# A minibinder for a beta-ketoacyl synthase domain

The target is the N-terminal domain of a beta-ketoacyl synthase from Desulfobulbales, and the binder has 63 residues. All structures here are predictions, and every effect on binding is judged from a computed interface, not measured.

Target: MVDYLENFRSMAKKAACIADNPAAEIVELLGGRLPSRWGRMPLLSRAMIVETGAVLKSHGLMKNGTRLCDNGMTVGLVGATRFGSMQTDLAFKKSMTLGPGLASPALFGYTLPNTPLAEAAVIFGLTGPVYAIYHDGDNLHERARLEAESLLDAFANLDWVLACVFDHYPGEDEPENIFVNLTVSSR

Starting binder: MIIISIFFPKDPDDEDSYIRAKIEKDDDGEITLEVDSQGISDEEVEDFIDSYGKYLIERLKES

Here is the predicted structure of the unmutated complex.
């Protein structure tokens, strides 16, 4: 619980990286131009794209603007979330304990669970399984890691699986309300 | 619990070709699978269901 709140605050510091006009280093990471939908994307999707690219590059899996499938790699992406679109009923119930007037309509608009993962998969060429799991416990990072490891154990064709924790905390589409943290799992 | 999966069998930039699956376990323990695909042969969809679909169903049973 406490680690989850600290992670939310950490993601808010990424506001400049996911702005409408991010720094040139971010644009280069994405292949020298922003996706055509960048300005229409929810900030969670922008954050997922940037974090995925940064992690892939830092692990030597990708050069700027390349797609992993074009290099013959099959890579999956598994996200664990508490408040994503499949967590909408759970997050909505939690917001109701604070009072019905605090429930946010924006949760329903940002809660399609595969959208931020699918956006990253398109950009970086992730042709393995791409899915979200809902977890109401304290160990979202461990749950995502274990799921990614389970995939790698089950499917020999997967070269890597990215494990992430992501959320849109109840509220407006603002940087302080989103979180993405992503790591690489391998055999 | 609901698991949504996307699979891009050849080129993820080809938004006309994908498989989406929704796998859900209700409070009574019933598991349902809904599949929505576009630009993908029936054989490829069946292969997906028999591999990743079966895997996800088994993971949901273990939850």
């Amino acid at each position: 619980m406490v680690d989850y709140l600290e992670n939310f605050r950490s993601m808010a510091k990424k506001a400049a990286c996911i702005a409408d006009n991010p720094a040139a280093e971010i644009v280069e990471l994405l292949g020298g131009r922003l996706p055509s939908r960048w300005g229409r994307m929810p900030l969670l999707s922008r954050a997922m794209i940037v974090e995925t690219g940064a992690v892939l590059k830092s692990h030597g899996l990708m050069k700027n603007g390349t797609r992993l499938c074009d290099n013959g790699m099959t890579v999956g992406l598994v996200g664990a979330t508490r408040f994503g679109s499949m967590q909408t009923d759970l997050a909505f119930k939690k917001s109701m304990t604070l009072g019905p007037g605090l429930a946010s309509p924006a949760l329903f608009g940002y809660t399609l669970p595969n959208t931020p993962l699918a956006e990253a998969a398109v950009i970086f060429g992730l042709t393995g399984p791409v899915y979200a799991i809902y977890h109401d416990g304290d160990n979202l990072h461990e749950r995502a890691r274990l799921e990614a490891e389970s995939l790698l154990d089950a499917f020999a064709n997967l070269d890597w699986v990215l494990a992430c924790v992501f959320d849109h905390y109840p509220g407006e589409d603002e940087p302080e309300n989103i979180f993405v943290n992503l790591t690489v799992s391998s055999r | 619990m609901i698991i949504i999966s996307i699979f891009f069998p050849k080129d993820p930039d080809d938004e006309d070709s994908y498989i989406r699956a929704k796998i859900e376990k209700d409070d009574d323990g019933e598991i349902t699978l809904e599949v929505d695909s576009q630009g993908i042969s029936d054989e490829e969809v069946e292969d997906f269901i028999d591999s990743y679909g079966k895997y996800l169903i088994e993971r949901l049973k273990e939850s």

The binder lays its first strand along the target strand running from V130 to Y134, with backbone hydrogen bonds from I4 to A132 and from I6 to V130. In the following loop, D11 forms a salt bridge with target R67, and P12 rests against C69, V122, G125 and T127. The binder's helix brings Y52, Y55, L56 and R59 against target P129, Y131 and the stretch from E147 to N157. This design is the first running best. Mutations always refer to the binder.

## Y52N + R59A

Y52 packs against target P129 and F155 and hydrogen-bonds to N157, while R59 pairs with E147 near the like-charged R143. The variant ranks far lower, with no reliable pose. Removing a ring and a salt bridge together may loosen the helix, though their shares cannot be separated.

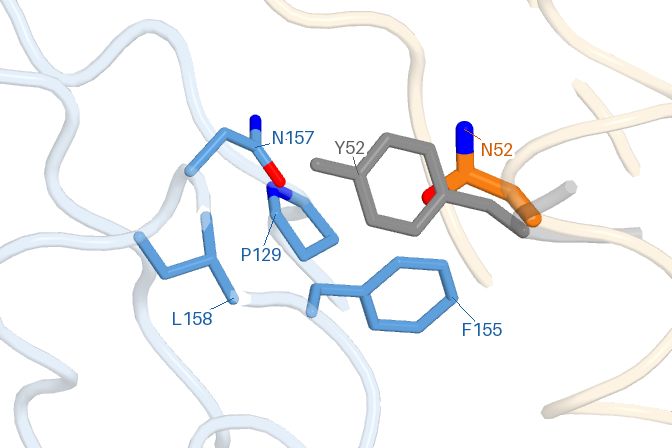
Y52N laid onto the earlier pose near target P129, F155 and N157, with the old side chain gray, the new one orange and target residues blue. Throughout, dashed lines are the polar contacts of just the one model drawn; the text counts only contacts that most of the models share.

## E15D + Y52F

E15 has no lasting target contact, and Y52 offers its hydroxyl group near target N157. This pair also ranks far lower. F52 packs on P129, Y131 and F155 but loses the N157 hydrogen bond, and binder Y55 loses its bond to the L151 backbone. A purely nonpolar ring may seat the helix differently, but an indirect effect of D15 remains possible.

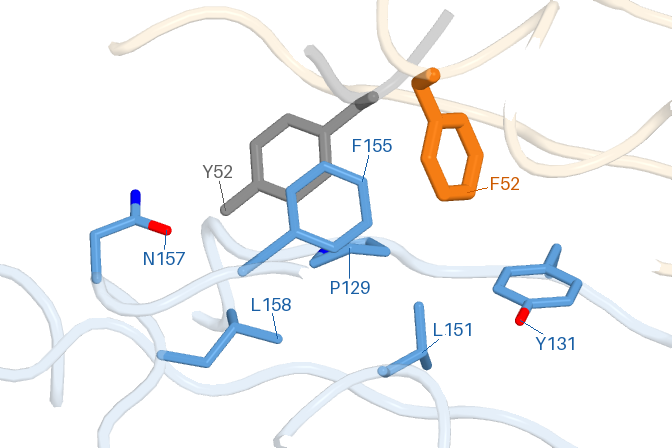
Y52F beside target P129, Y131, F155 and N157.

## I6S + R59K

I6 pairs through its backbone with target V130, and R59 bridges to E147. The result ranks lower. K59 keeps the bridge and hydrogen-bonds to S150, whereas S6 only grazes V130 and Y131. Serine is the likelier cause, being small and less suited to a strand than isoleucine.

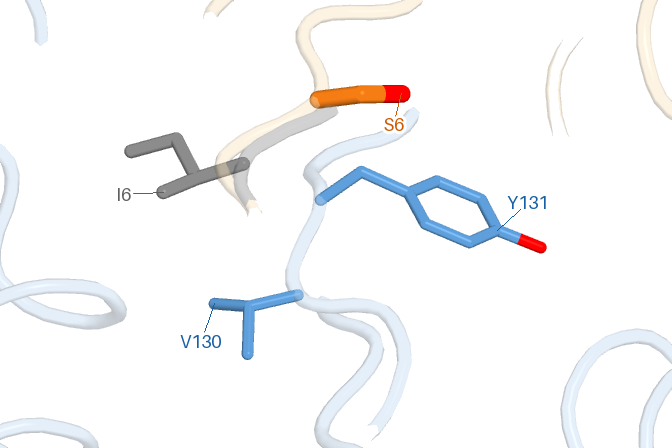
I6S beside target V130 and Y131, with the old binder laid onto the new pose.

## D11S + Y55R

D11 pairs with target R67. Y55 packs along S150, L151, A154 and F155 and hydrogen-bonds to E147, S150 and the L151 backbone. The variant ranks far lower and cannot be placed with confidence. A flexible, charged arginine is probably a poor substitute for a ring on this largely nonpolar patch, and losing the R67 bridge may add to the cost.

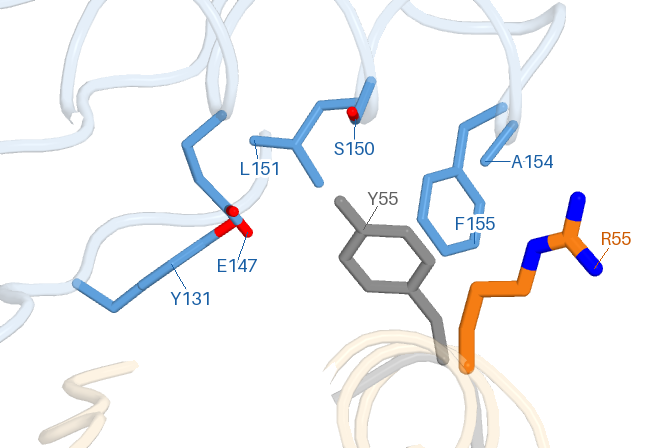
Y55R near target E147, S150, L151, A154 and F155.

## S5N + G39N + S51T

S5 brushes target P129, V130 and Y131, S51 brushes F155, and G39 makes no regular contact. Together the mutations rank lower. N5 gains a backbone hydrogen bond to N114, while N39 and T51 engage nothing new, so the contacts leave the drop unexplained.

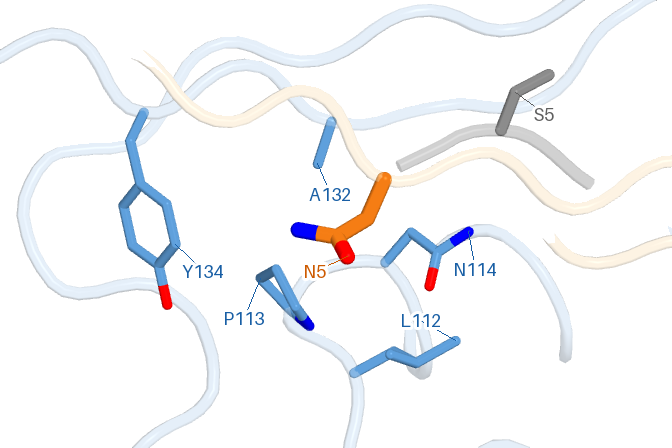
S5N near target P113, N114 and A132, with the old binder laid onto the new pose.

## I6V + F7L

I6 bonds to the target's V130 backbone, and F7 lies against T127. This variant ranks lower than the running best. V6 packs on Y131, and L7 touches A118 and takes over the V130 bond, suggesting a shift in strand pairing. Binder R20 gains contact with F108, while Y52 loses its bond to N157. Leucine may fill the space less well than a ring.

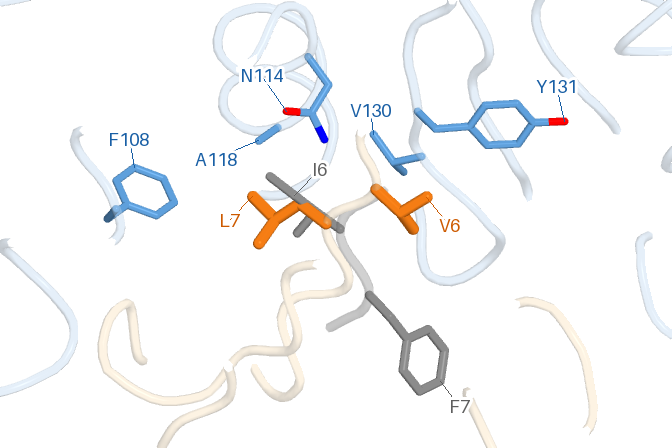
I6V and F7L near target A118, V130 and Y131, with the old binder laid onto the new pose.

## S5E + P9Q

S5 lightly touches target P129, V130 and Y131, and P9 has no settled contact. The pair ranks higher and becomes the running best. E5 packs on P113 and N114 and pairs with the A132 backbone, while Q9 skims V122 and T127. Binder F7 now sits against A118, V122 and V130 and bonds to the V130 backbone.

The strand appears to have slid by one residue, giving F7 a nonpolar seat. Glutamate's reach or the removal of a rigid proline could each favor that arrangement.

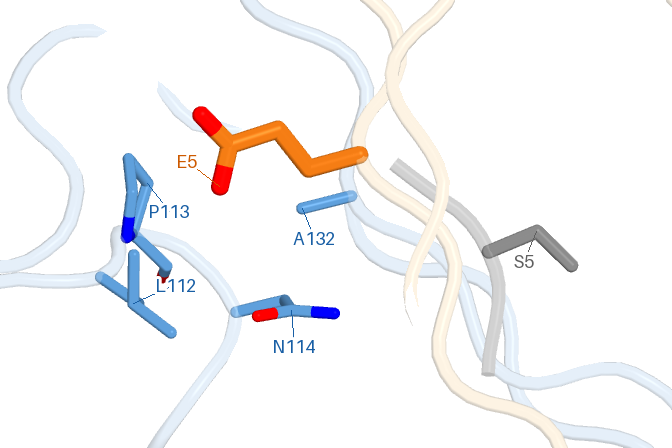
S5E near target P113, N114 and A132, with the old binder laid onto the new pose.

## F8H + E34D + S51T

F8 rests on target G128, S51 grazes F155, and E34 has no stable contact. The combination ranks lower. H8 only skims T127 and G128. T51 packs on F155 and Y55 on S150, but F7 loses its packing on V130 and Y52 its bond to N157. Both variants containing T51 have fallen behind, hinting that its branched side chain may disturb the helix.

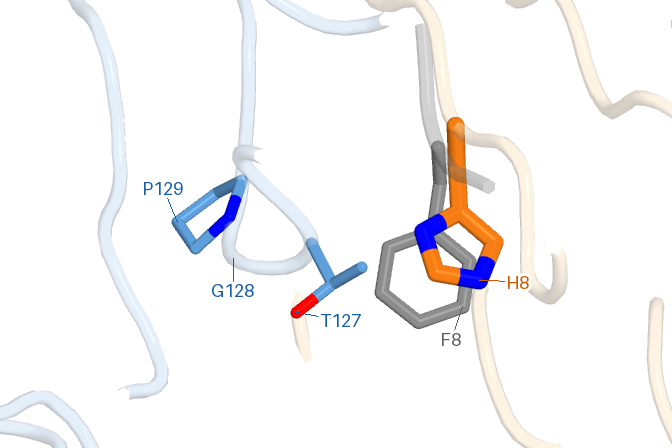
F8H beside target T127, G128 and P129.

## E5Q + F7L + R59P

E5 lies against target P113 and N114 and pairs with A132, F7 covers A118, V122 and V130, and R59 binds E147 and S150. The variant ranks far lower, and no dependable pose emerges. Proline removes the salt bridge and tends to break helices, a plausible cause, although the strand mutations may contribute.

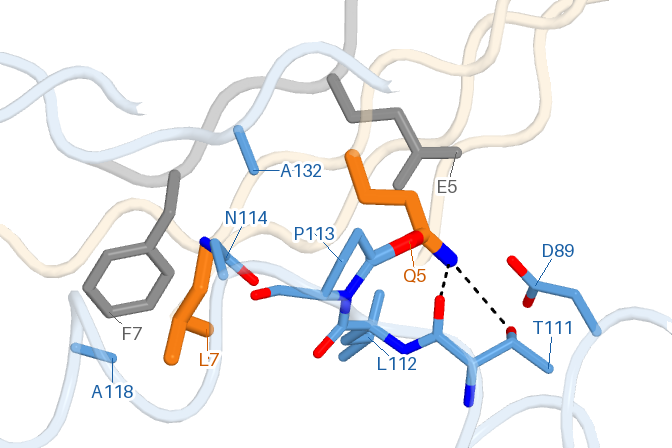
E5Q and F7L near target P113, N114, A118 and A132.

## I6V + E58D

I6 now packs on target Y131, and E58 has no consistent contact. The ranking is essentially unchanged, so the running best stays. V6 keeps the Y131 contact, suggesting that either branched nonpolar residue serves here and that F7L was the costlier half of I6V + F7L.

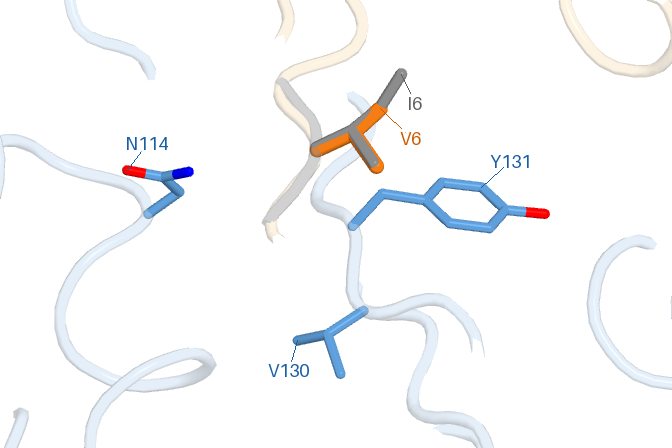
I6V near target N114, V130 and Y131.

## I6V + R20T + E34D

I6 contacts target Y131, R20 leans on L112, and E34 makes no lasting contact. This set ranks higher, and all three mutations are carried forward. V6 stays on Y131, T20 scarcely reaches L112, and binder I4 gains packing on I133. Since I6V made little difference before and D34 still lacks a partner, R20T is the likeliest contributor. A shorter, strand-favoring residue may let the sheet settle against the target.

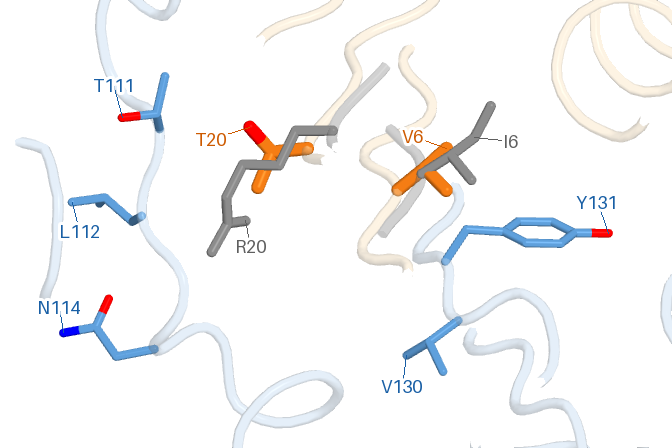
I6V and R20T near target L112, V130 and Y131.

## I3E + E24R + L56R

I3 packs on target Y134 and pairs with its backbone, L56 packs on Y131, and E24 has no regular partner. The outcome is a far lower rank. E3 keeps the backbone bond but loses the packing. R56 still touches Y131 and bridges to E147, but lies near the positive R143. Charges at these nonpolar positions probably cost more than the new bridge returns.

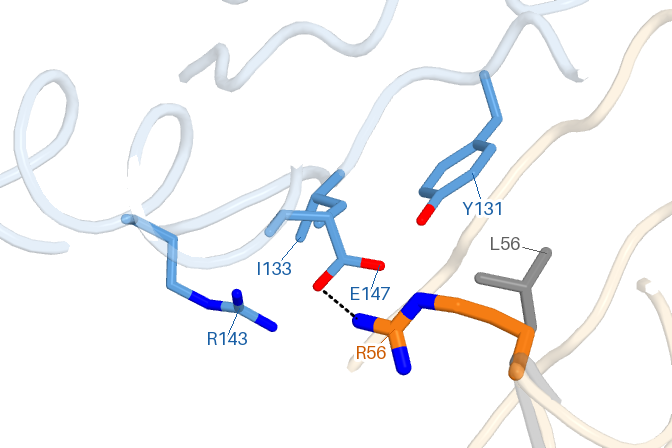
L56R among target Y131, I133, R143 and E147.

## D34E + D36E

Neither D34 nor D36, both on the binder's third strand, holds a target contact. The variant ranks about level with the running best and is not kept. The glutamates find no partners either, which suggests that E34D mattered little in the earlier gain.

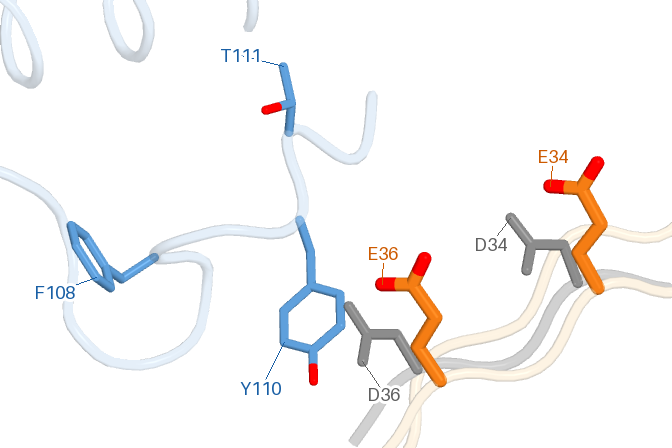
D34E and D36E with target F108, Y110 and T111.

## F8H + Y52Q

F8 packs on target G128, while Y52 lies on P129 and F155 and bonds to N157. The variant ranks higher and takes over as the running best. H8 has no persistent contact, Q52 keeps only P129, and F7 loses a contact with A121.

These losses do not explain the gain, and neither mutation is tested alone. Evidently the predictions require neither a ring at position 52 nor its N157 bond, so their loss cannot by itself account for the earlier setbacks.

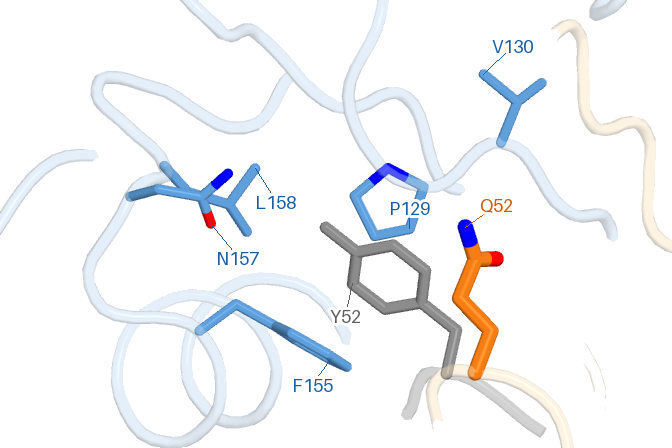
Y52Q near target P129, F155 and N157.

## F7L + L56I

F7 packs on target A118, V122 and V130, and L56 on Y131. Despite the conservative chemistry, the pair ranks far lower. I56 keeps Y131 and L7 keeps the V130 backbone bond, but L7 packs only on A118, and binder P12 loses its hold on R67 and C69. Leucine probably underfills the seat, consistent with every F7L variant ranking lower, though F7L is never isolated.

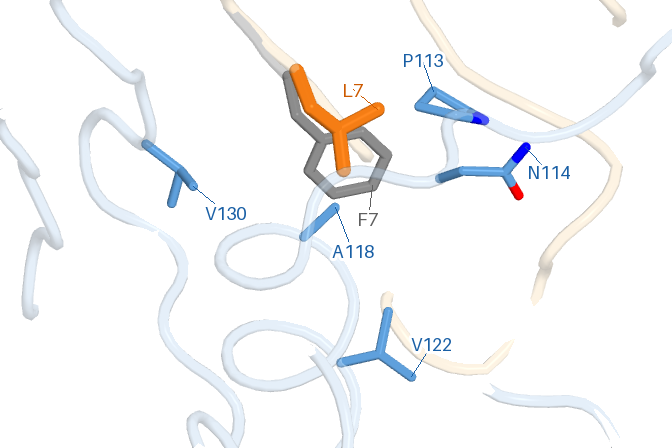
F7L near target A118, V122 and V130.

## Q38V + S63E

Q38 has no stable target contact, and the terminal S63 grazes R143. The rank hardly moves, and the running best stands. V38 gains no contact, while E63 bridges to R143 but also approaches the negative E147, so attraction and repulsion may cancel.

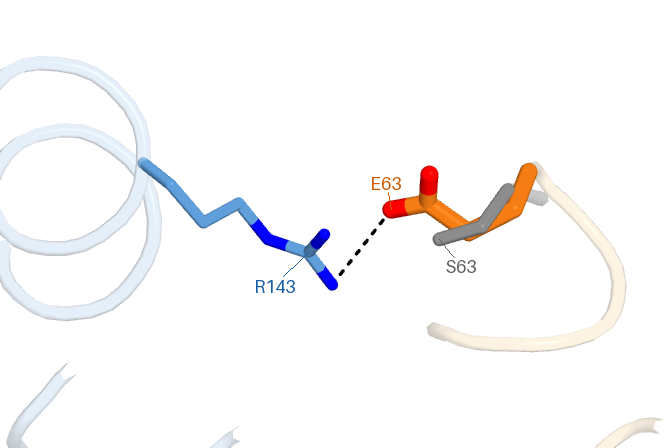
S63E beside target R143.

## What the target wants

The best design overall carries S5E + I6V + F8H + P9Q + R20T + E34D + Y52Q. It ranks far higher than the start, with a confidently predicted interface.

Final binder: MIIIEVFHQKDPDDEDSYITAKIEKDDDGEITLDVDSQGISDEEVEDFIDSQGKYLIERLKES

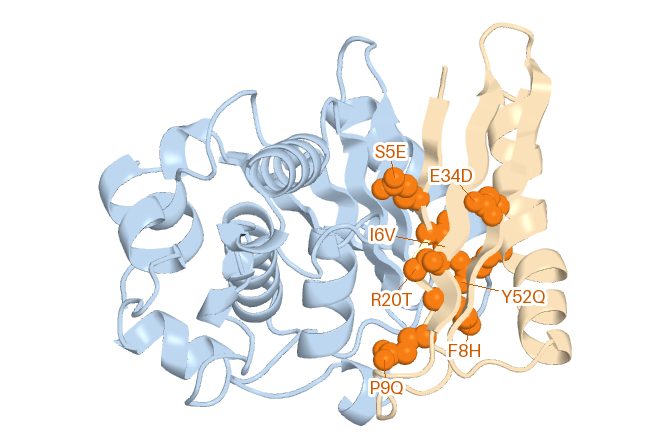
The final complex, with the target pale blue, the binder pale orange and side chains that differ from the start as orange spheres.

The predictions favor a binder strand whose I3, E5 and F7 pair with the backbones of target Y134, A132 and V130. Nonpolar side chains at positions 2, 3, 4 and 6 cover Y131, I133 and Y134, with valine or isoleucine suiting position 6. Glutamate fits position 5 beside P113, and phenylalanine fits position 7 against A118, V122 and V130. In the final loop, P12 packs on C69 and T127, and D13 supplies the salt bridge to R67.

On the helix, the predictions favor Y55 against target S150, L151, A154 and F155, L56 on Y131, and R59 paired with E147. Glutamine serves at position 52, as does threonine at position 20 on the second strand.

Though always tested alongside other mutations, the changes that appear best avoided are serine at 6, leucine at 7, threonine at 51, asparagine or phenylalanine at 52, charges at 3, 55 or 56, and replacement of R59. An added salt bridge beside R143 and E147 brings no predicted benefit in these variants, perhaps because either charge meets a like-charged neighbor there.